Q: A tryptophan sits on a strand at this site, beside loops bearing acidic side chains. The target is a cupin type-2 domain-containing protein, and the binder is an 85-residue minibinder.

Target: MKIIRSKSFTGDRAWAALDIANMNGITTRLHWTDQPYKWHVNDGEEVFVVLDGQVRMCYREEGVEKETLLEAGDIFYAAVGTEHVARPLGEARILVIETEGSV

Starting binder: NIEEIKKDYRKDAIEYADANFEWVESEKTPEEKDKLLNLLVNSRAKVIARLLKRKKGITLSKSEIKELKKFYKKIAKEFFAKKRQ

Predicted complex (target, then binder):
Amino acid sequence: MKIIRSKSFTGDRAWAALDIANMNGITTRLHWTDQPYKWHVNDGEEVFVVLDGQVRMCYREEGVEKETLLEAGDIFYAAVGTEHVARPLGEARILVIETEGSV
Amino acid sequence: NIEEIKKDYRKDAIEYADANFEWVESEKTPEEKDKLLNLLVNSRAKVIARLLKRKKGITLSKSEIKELKKFYKKIAKEFFAKKRQ
């Protein structure tokens, strides 16, 4: 067993990941970042949990760009084909649960 | 010293500004752009100070960290000015 203290995790590069588990092809990873990810379209379902910091999540619904502020404890679910970009306000620590090998 | 650190981290400052350019430019007012830019560069300077301590054993003073924050903001403003042209 292992205990992970997410608030103390700091990577050497944006979106640095700590692999936590692979449960029958579903990965759980802890990310640290202080830079935006790029606009992308996920090809698998993704659960994006903010554990520390704040993330401005930008996404498109039927071609309309929308945004919401995710604070610690907030969860963003992306169905397959969700176009989005995460923009951290400084440092953020995020738990990402998704299909192995998906984006 | 702090001047050598600035030289060593000029490329990082440019890359960080580039990564955040579209977001900062998307804010509606000059005041909102500056507020966001300050938050981002101040956060990056603290990350760099932490990495210097962890990787090189160099501890920056409070005044040196403040100077690094100013450097990151200066480089970002220079980069943004060029990119807008």
């Amino acid at each position: 067993m292992k205990i992970i203290r997410s608030k103390s995790f700091t990577g050497d590069r944006a979106w640095a990941a700590l692999d936590i588990a692979n449960m029958n092809g579903i990965t759980t990873r802890l990310h640290w970042t202080d830079q935006p990810y790029k606009w992308h379209v996920n090809d698998g379902e993704e659960v994006f949990v903010v554990l520390d910091g704040q993330v401005r999540m930008c996404y498109r619904e039927e071609g309309v760009e929308k945004e919401t502020l995710l604070e610690a404890g907030d969860i963003f679910y992306a169905a397959v084909g969700t176009e989005h970009v995460a923009r951290p306000l400084g440092e953020a620590r995020i738990l990402v649960i998704e299909t192995e090998g998906s984006v | 010293n702090i001047e050598e650190i600035k030289k060593d981290y000029r490329k990082d400052a440019i890359e960080y500004a580039d990564a955040n350019f579209e977001w900062v430019e998307s804010e509606k007012t000059p005041e909102e752009k500056d507020k966001l830019l300050n938050l981002l560069v101040n956060s990056r300077a603290k990350v760099i100070a932490r990495l210097l301590k962890r990787k090189k054993g160099i501890t920056l003073s409070k005044s040196e960290i403040k100077e690094l924050k100013k450097f990151y903001k200066k480089i970002a403003k220079e980069f943004f000015a060029k990119k807008r042209q």

What kind of evidence is there?

A: Every structure and every change in binding comes from a computer model, with nothing measured at the bench.

Q: On the binder's second helix, L40 grazes target P88 and G90, and V47 rests against that tryptophan, W32, and E91. With L40->Y and V47->R, is the predicted grip firmer?

A: No, far weaker, with no reliable pose. The larger side chains may crowd the interface, though either could be responsible.

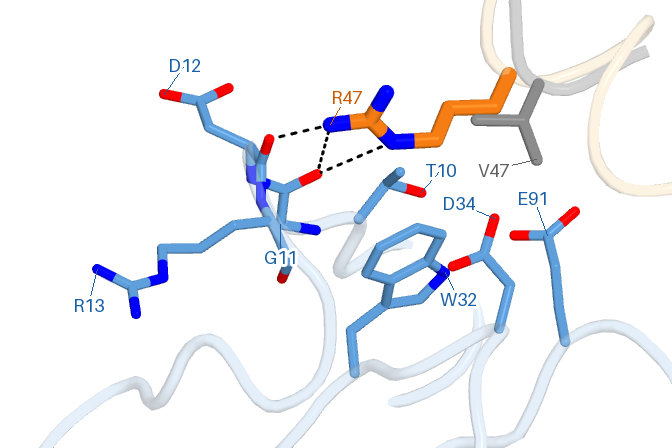
Binder V47->R near target W32, D34 and E91, with the old side chain gray, the new one orange and target residues blue. Throughout, dashed lines are the polar contacts of just the one model drawn; the description keeps to bonds found in a majority of the models.

Q: On the same helix, R50 forms a salt bridge with target E91 while lying near positive R93, and K55 bridges to target D12. Do R50->Y and K55->R make the modelled binder less sticky?

A: Yes, much less, and its placement becomes uncertain. Position 55 stays positive, so the charge lost at 50 is the likelier cause.

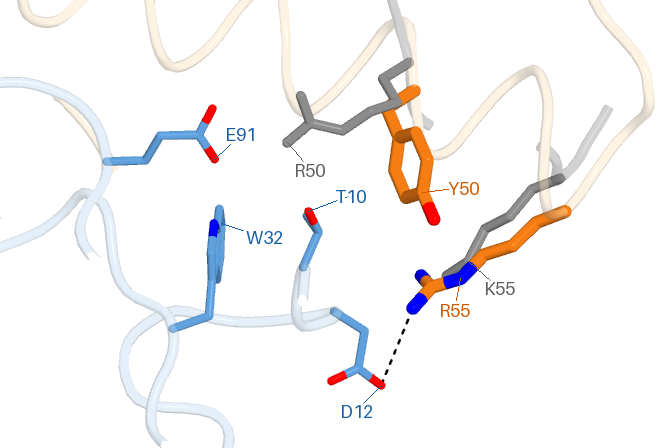
Binder R50->Y and K55->R near target D12, W32 and E91.

Q: Binder R44, also on the second helix, lies against target D34 and pairs with its charge. Is R44->F, with K55->L at the D12 bridge, predicted to harm or help?

A: It is very harmful, leaving no trustworthy pose. Neither new side chain can form a salt bridge, which may explain it.

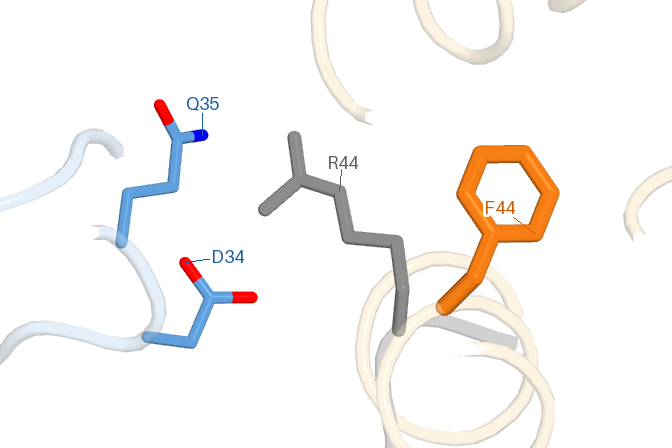
Binder R44->F, overlaid on the earlier pose, near target D34 and Q35.

Q: Binder L39, on that helix too, leans on target L89. Judge L39->D with R44->I at the D34 bridge: does predicted binding drop?

A: Yes, steeply, and no dependable pose emerges. Both a hydrophobic contact and a charge pair are presumably sacrificed.

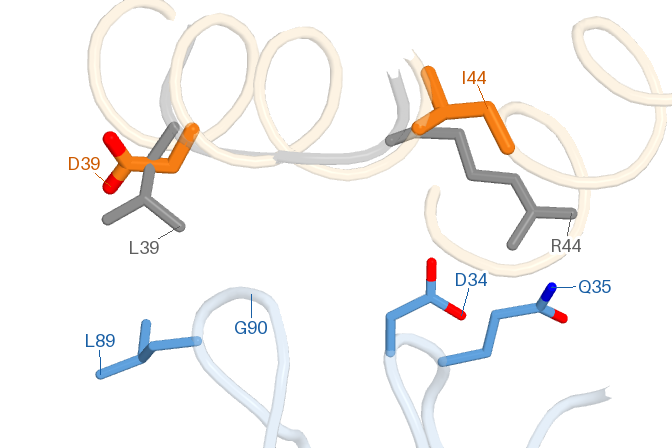
Binder R44->I and L39->D, overlaid on the earlier pose, near target D34 and L89.

Q: Further along, binder L51 brushes target D12, and R54 bridges to it. Would L51->Y and R54->K disrupt modelled binding?

A: No, it looks undisturbed, and the start remains the running best. Neither new residue keeps a steady contact, binder K55 loses its D12 bridge, and binder Y16 stops leaning on target D34. The D12 bridges therefore seem dispensable.

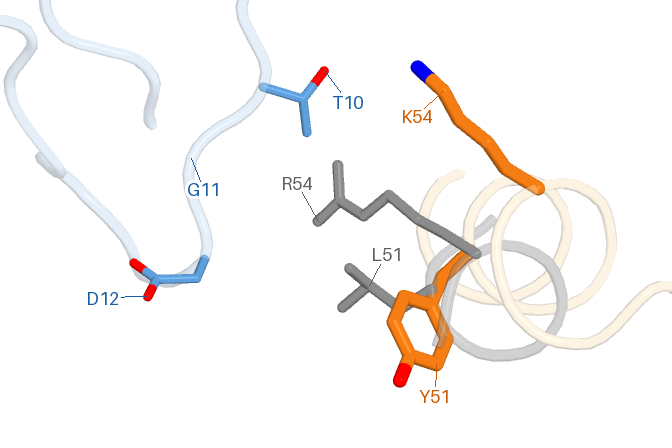
Binder R54->K and L51->Y near target T10, G11 and D12.

Q: With R44->I alone, at the binder's bridge to target D34, is the predicted hold firmer?

A: No, far weaker, without a credible pose. This replacement suffices by itself, probably because isoleucine leaves the aspartate without a positive partner.

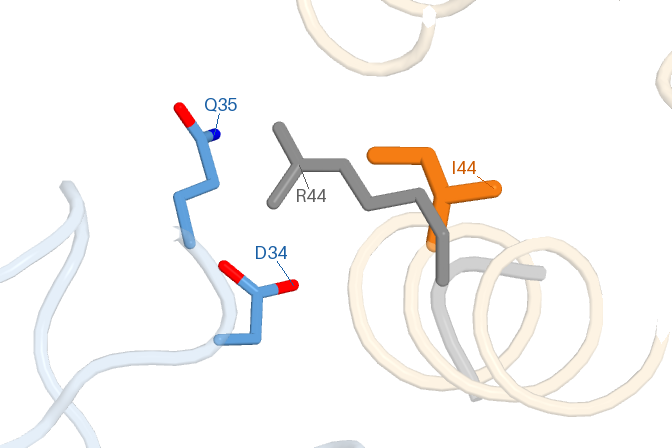
Binder R44->I, overlaid on the earlier pose, near target D34 and Q35.

Q: On the binder's first helix, Y16 lies against target D34 and Q35 and hydrogen-bonds to the D34 backbone. Does Y16->L, with R50->L at the E91 bridge, reduce predicted stickiness?

A: Yes, greatly, and the pose is unresolved. Leucine can supply neither polar interaction, but the two losses cannot be separated.

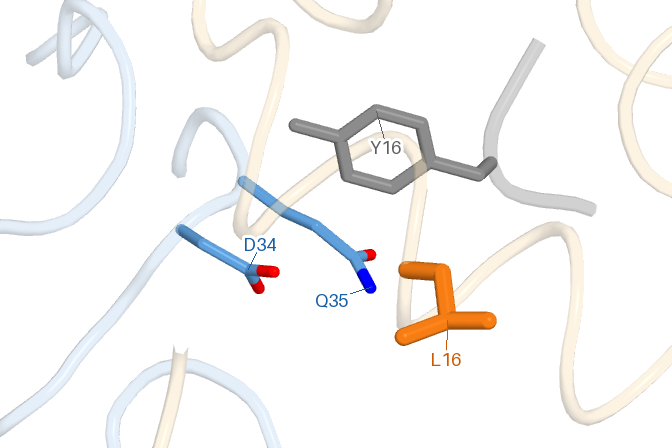
Binder Y16->L, overlaid on the earlier pose, near target D34 and Q35.

Q: Are Y16->K, beside target D34 and Q35, and V47->Y, against target W32 and E91, harmful or helpful in the model?

A: Very harmful, with no settled pose. As with arginine, a large residue at 47 may not fit, though it again has a companion replacement.

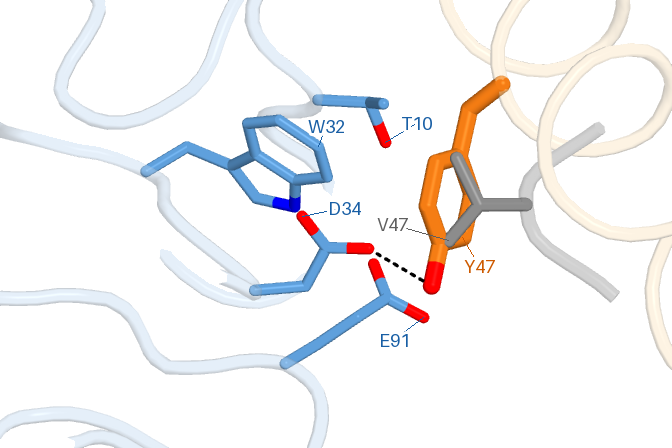
Binder V47->Y near target W32, D34 and E91.

Q: Binder E15, on the first helix, has no steady target contact, while R54 bridges to target D12. With E15->N and R54->E, does predicted binding drop?

A: No, it climbs, and this design becomes the running best. Neither new residue holds a steady contact. Binder A19 now rests on target Q35, and K55 loses its D12 bridge. A small shift in seating is possible, but the contacts do not clearly explain the gain.

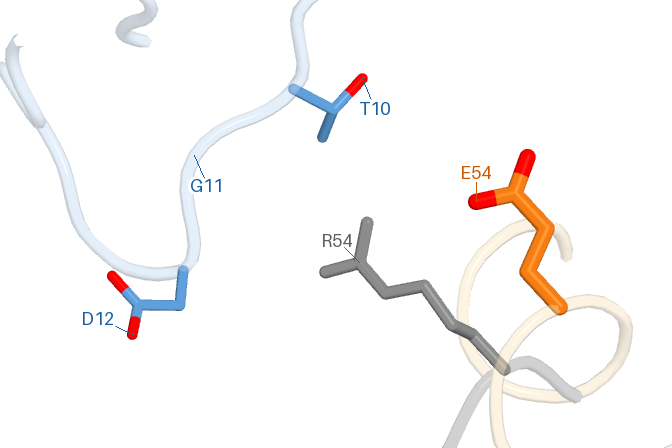
Binder R54->E near target T10, G11 and D12.

Q: Would R44->K, at the binder's salt bridge with target D34, disrupt predicted binding?

A: Yes, it weakens. Lysine keeps the bridge, but binder Y16 loses its hydrogen bond to the D34 backbone. Charge alone seems insufficient, and arginine's longer reach and flat tip may support the local geometry.

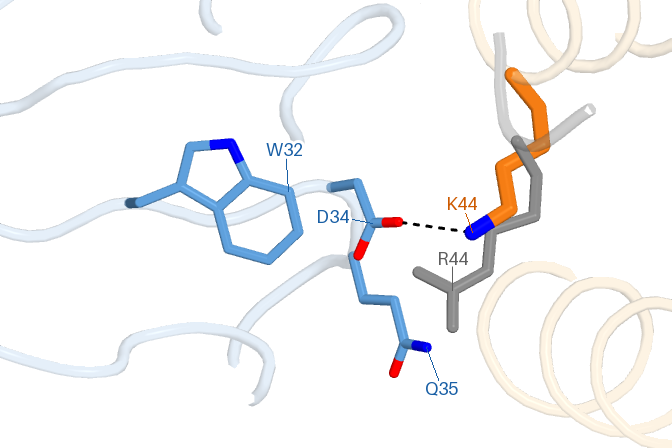
Binder R44->K near target W32, D34 and Q35.

Q: Binder E22, on the first helix, skims target W39 and R87. R50 now hydrogen-bonds to target T10 as well as bridging to E91. Do E22->N and R50->D give a firmer modelled hold?

A: No, a far weaker one, with no reliable placement. Aspartate might suit nearby target R93, but repulsion from E91 plausibly outweighs that. E22->N could also contribute.

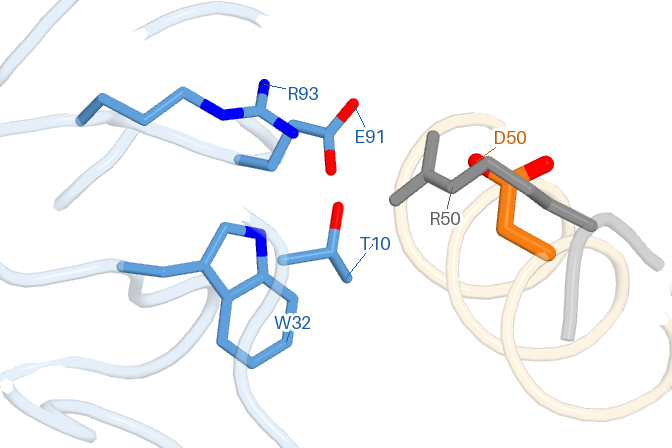
Binder R50->D near target T10, E91 and R93.

Q: Does L39->D alone, where the binder leans on target L89, lower predicted stickiness?

A: Yes, sharply. The aspartate makes no steady contact, and binder Y16 and A19 lose their packing on target D34 and Q35, respectively. The leucine pairing probably helps seat both helices, a job a short, charged side chain does poorly.

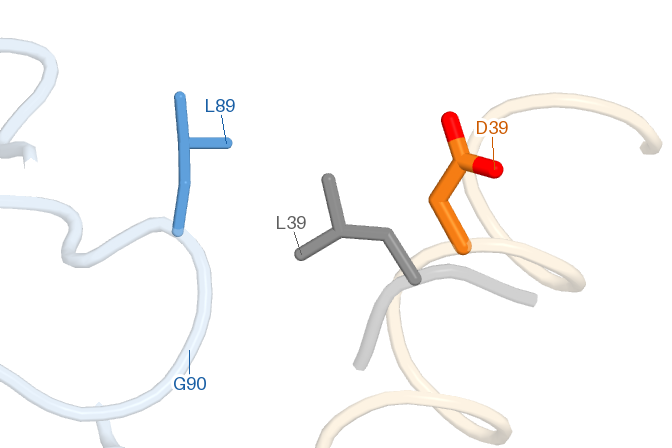
Binder L39->D near target L89 and G90.

Q: Binder N20, on the first helix, sits against target P36. Is N20->R, with R50->L at the T10 and E91 contacts, predicted to harm or help?

A: It is very harmful, and the pose is uncertain. Every design lacking R50 so far fares badly, suggesting that its charge matters, although each carries another replacement.

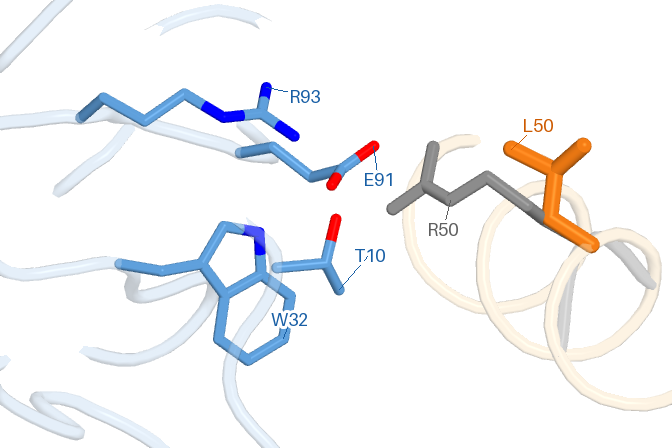
Binder R50->L, overlaid on the earlier pose, near target T10, E91 and R93.

Q: Judge N20->V, at the binder's contact with target P36: does predicted binding drop?

A: No, it climbs greatly, making this the running best. Valine touches P36 only lightly, so added contact is not the explanation. A small nonpolar group may suit proline's ring better than an amide that must give up water.

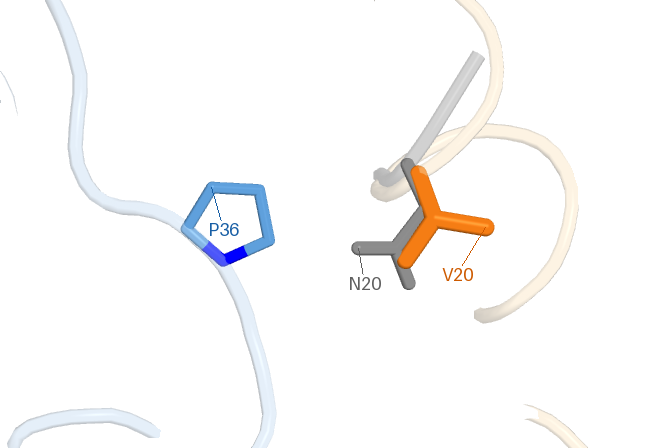
Binder N20->V near target P36.

Q: On the binder's first helix, W23 lies against target P36, R56, R87, P88 and L89, while Y16 meets D34 and Q35. Would Y16->N and W23->F disrupt modelled binding?

A: No, they enhance it, and both enter the running best. N16 hydrogen-bonds to Q35 and lets go of D34. F23 keeps the tryptophan's partners except P88, and binder R50 gains packing on target T10. The smaller residues may allow a snugger fit, but neither can take the credit alone.

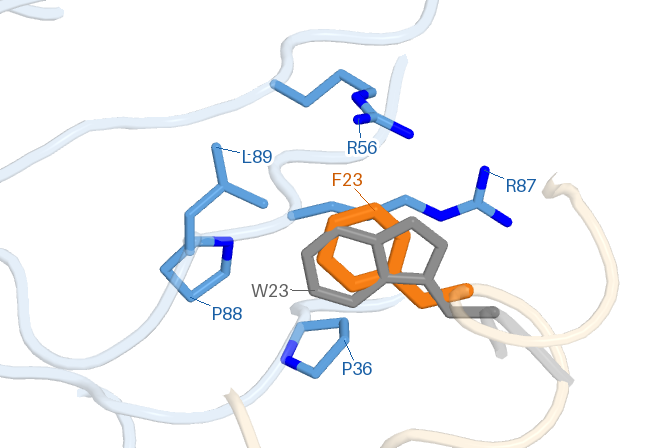
Binder W23->F near target P36, R56, R87, P88 and L89.

Q: On the binder's second helix, L40 now rests on target L89, and S43 lightly meets target D34, G90 and E91. With L40->V and S43->K, is the predicted grip firmer?

A: No, far weaker. K43 lies against G90 and E91 and bridges to E91, and binder V20 and R44 gain packing on target P36 and D34, respectively. V40, however, has no steady contact. Losing L89 may cost more than these additions return, or lysine may fit poorly.

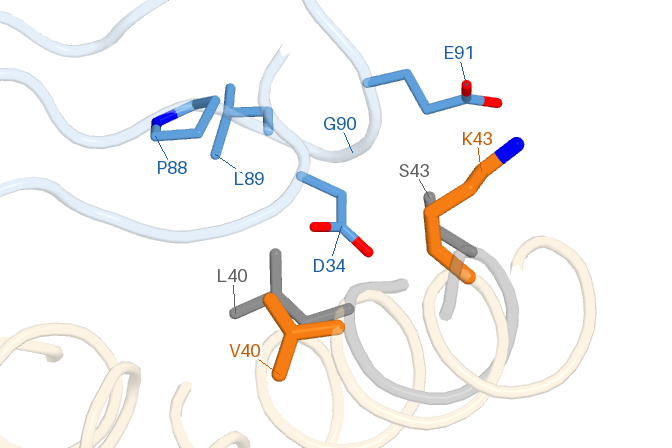
Binder S43->K and L40->V near target L89, G90 and E91.

Q: Binder N16 hydrogen-bonds to target Q35, and L40 leans on target L89. Do N16->T and L40->W make the modelled binder less sticky?

A: Yes, much less. T16 merely brushes Q35, and W40 trades L89 for slight contact with target D34 and Q35. Binder A19 loses Q35, though V20 packs against target P36. Threonine may lack the reach for the hydrogen bond, and tryptophan may be too bulky for leucine's place.

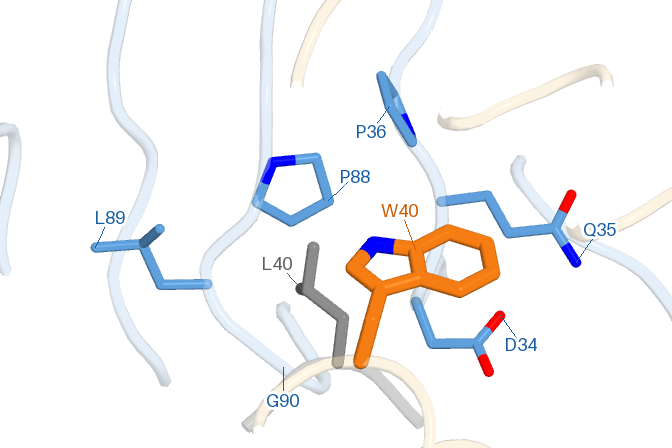
Binder L40->W near target D34, Q35 and L89.

Q: Which design is best overall?

A: The one carrying E15->N, Y16->N, N20->V, W23->F and R54->E. Its modelled interface is confident, and its predicted binding is far better than the start's.

Final binder: NIEEIKKDYRKDAINNADAVFEFVESEKTPEEKDKLLNLLVNSRAKVIARLLKEKKGITLSKSEIKELKKFYKKIAKEFFAKKRQ

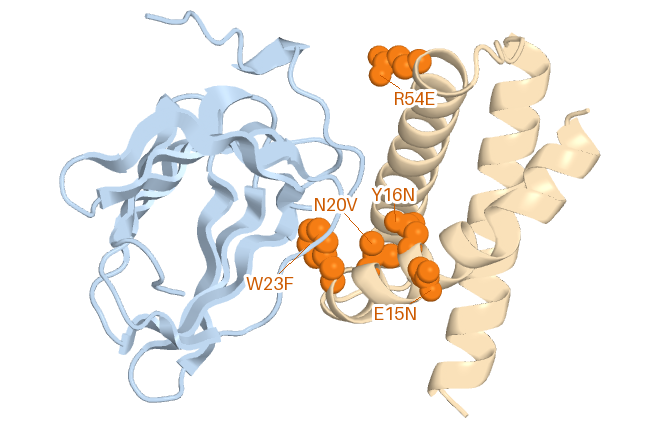
The whole final complex, with the target pale blue, the binder pale orange and side chains that differ from the start as orange spheres.

Q: What does this target want from a binder?

A: The predictions favor arginine at binder position 44 against target D34, leucine at 39 against target L89, and a small nonpolar residue such as valine at 20 near target P36. Single replacements support each of these.

Paired replacements suggest keeping binder R50 for target E91 and T10, L40 for L89, and a compact V47 against W32. They also favor an aromatic F23 across target P36, R56, R87 and L89, together with N16 hydrogen-bonding to Q35. Binder A19 on target Q35 and the bridge from binder E27 to target R56 complete the interface, though neither is varied.

The predictions argue against removing the positive charges facing target D34 and E91, placing an acid against L89, or adding bulk at binder positions 40 and 47. Salt bridges to target D12 appear optional, and an extra bridge elsewhere does not guarantee a better design.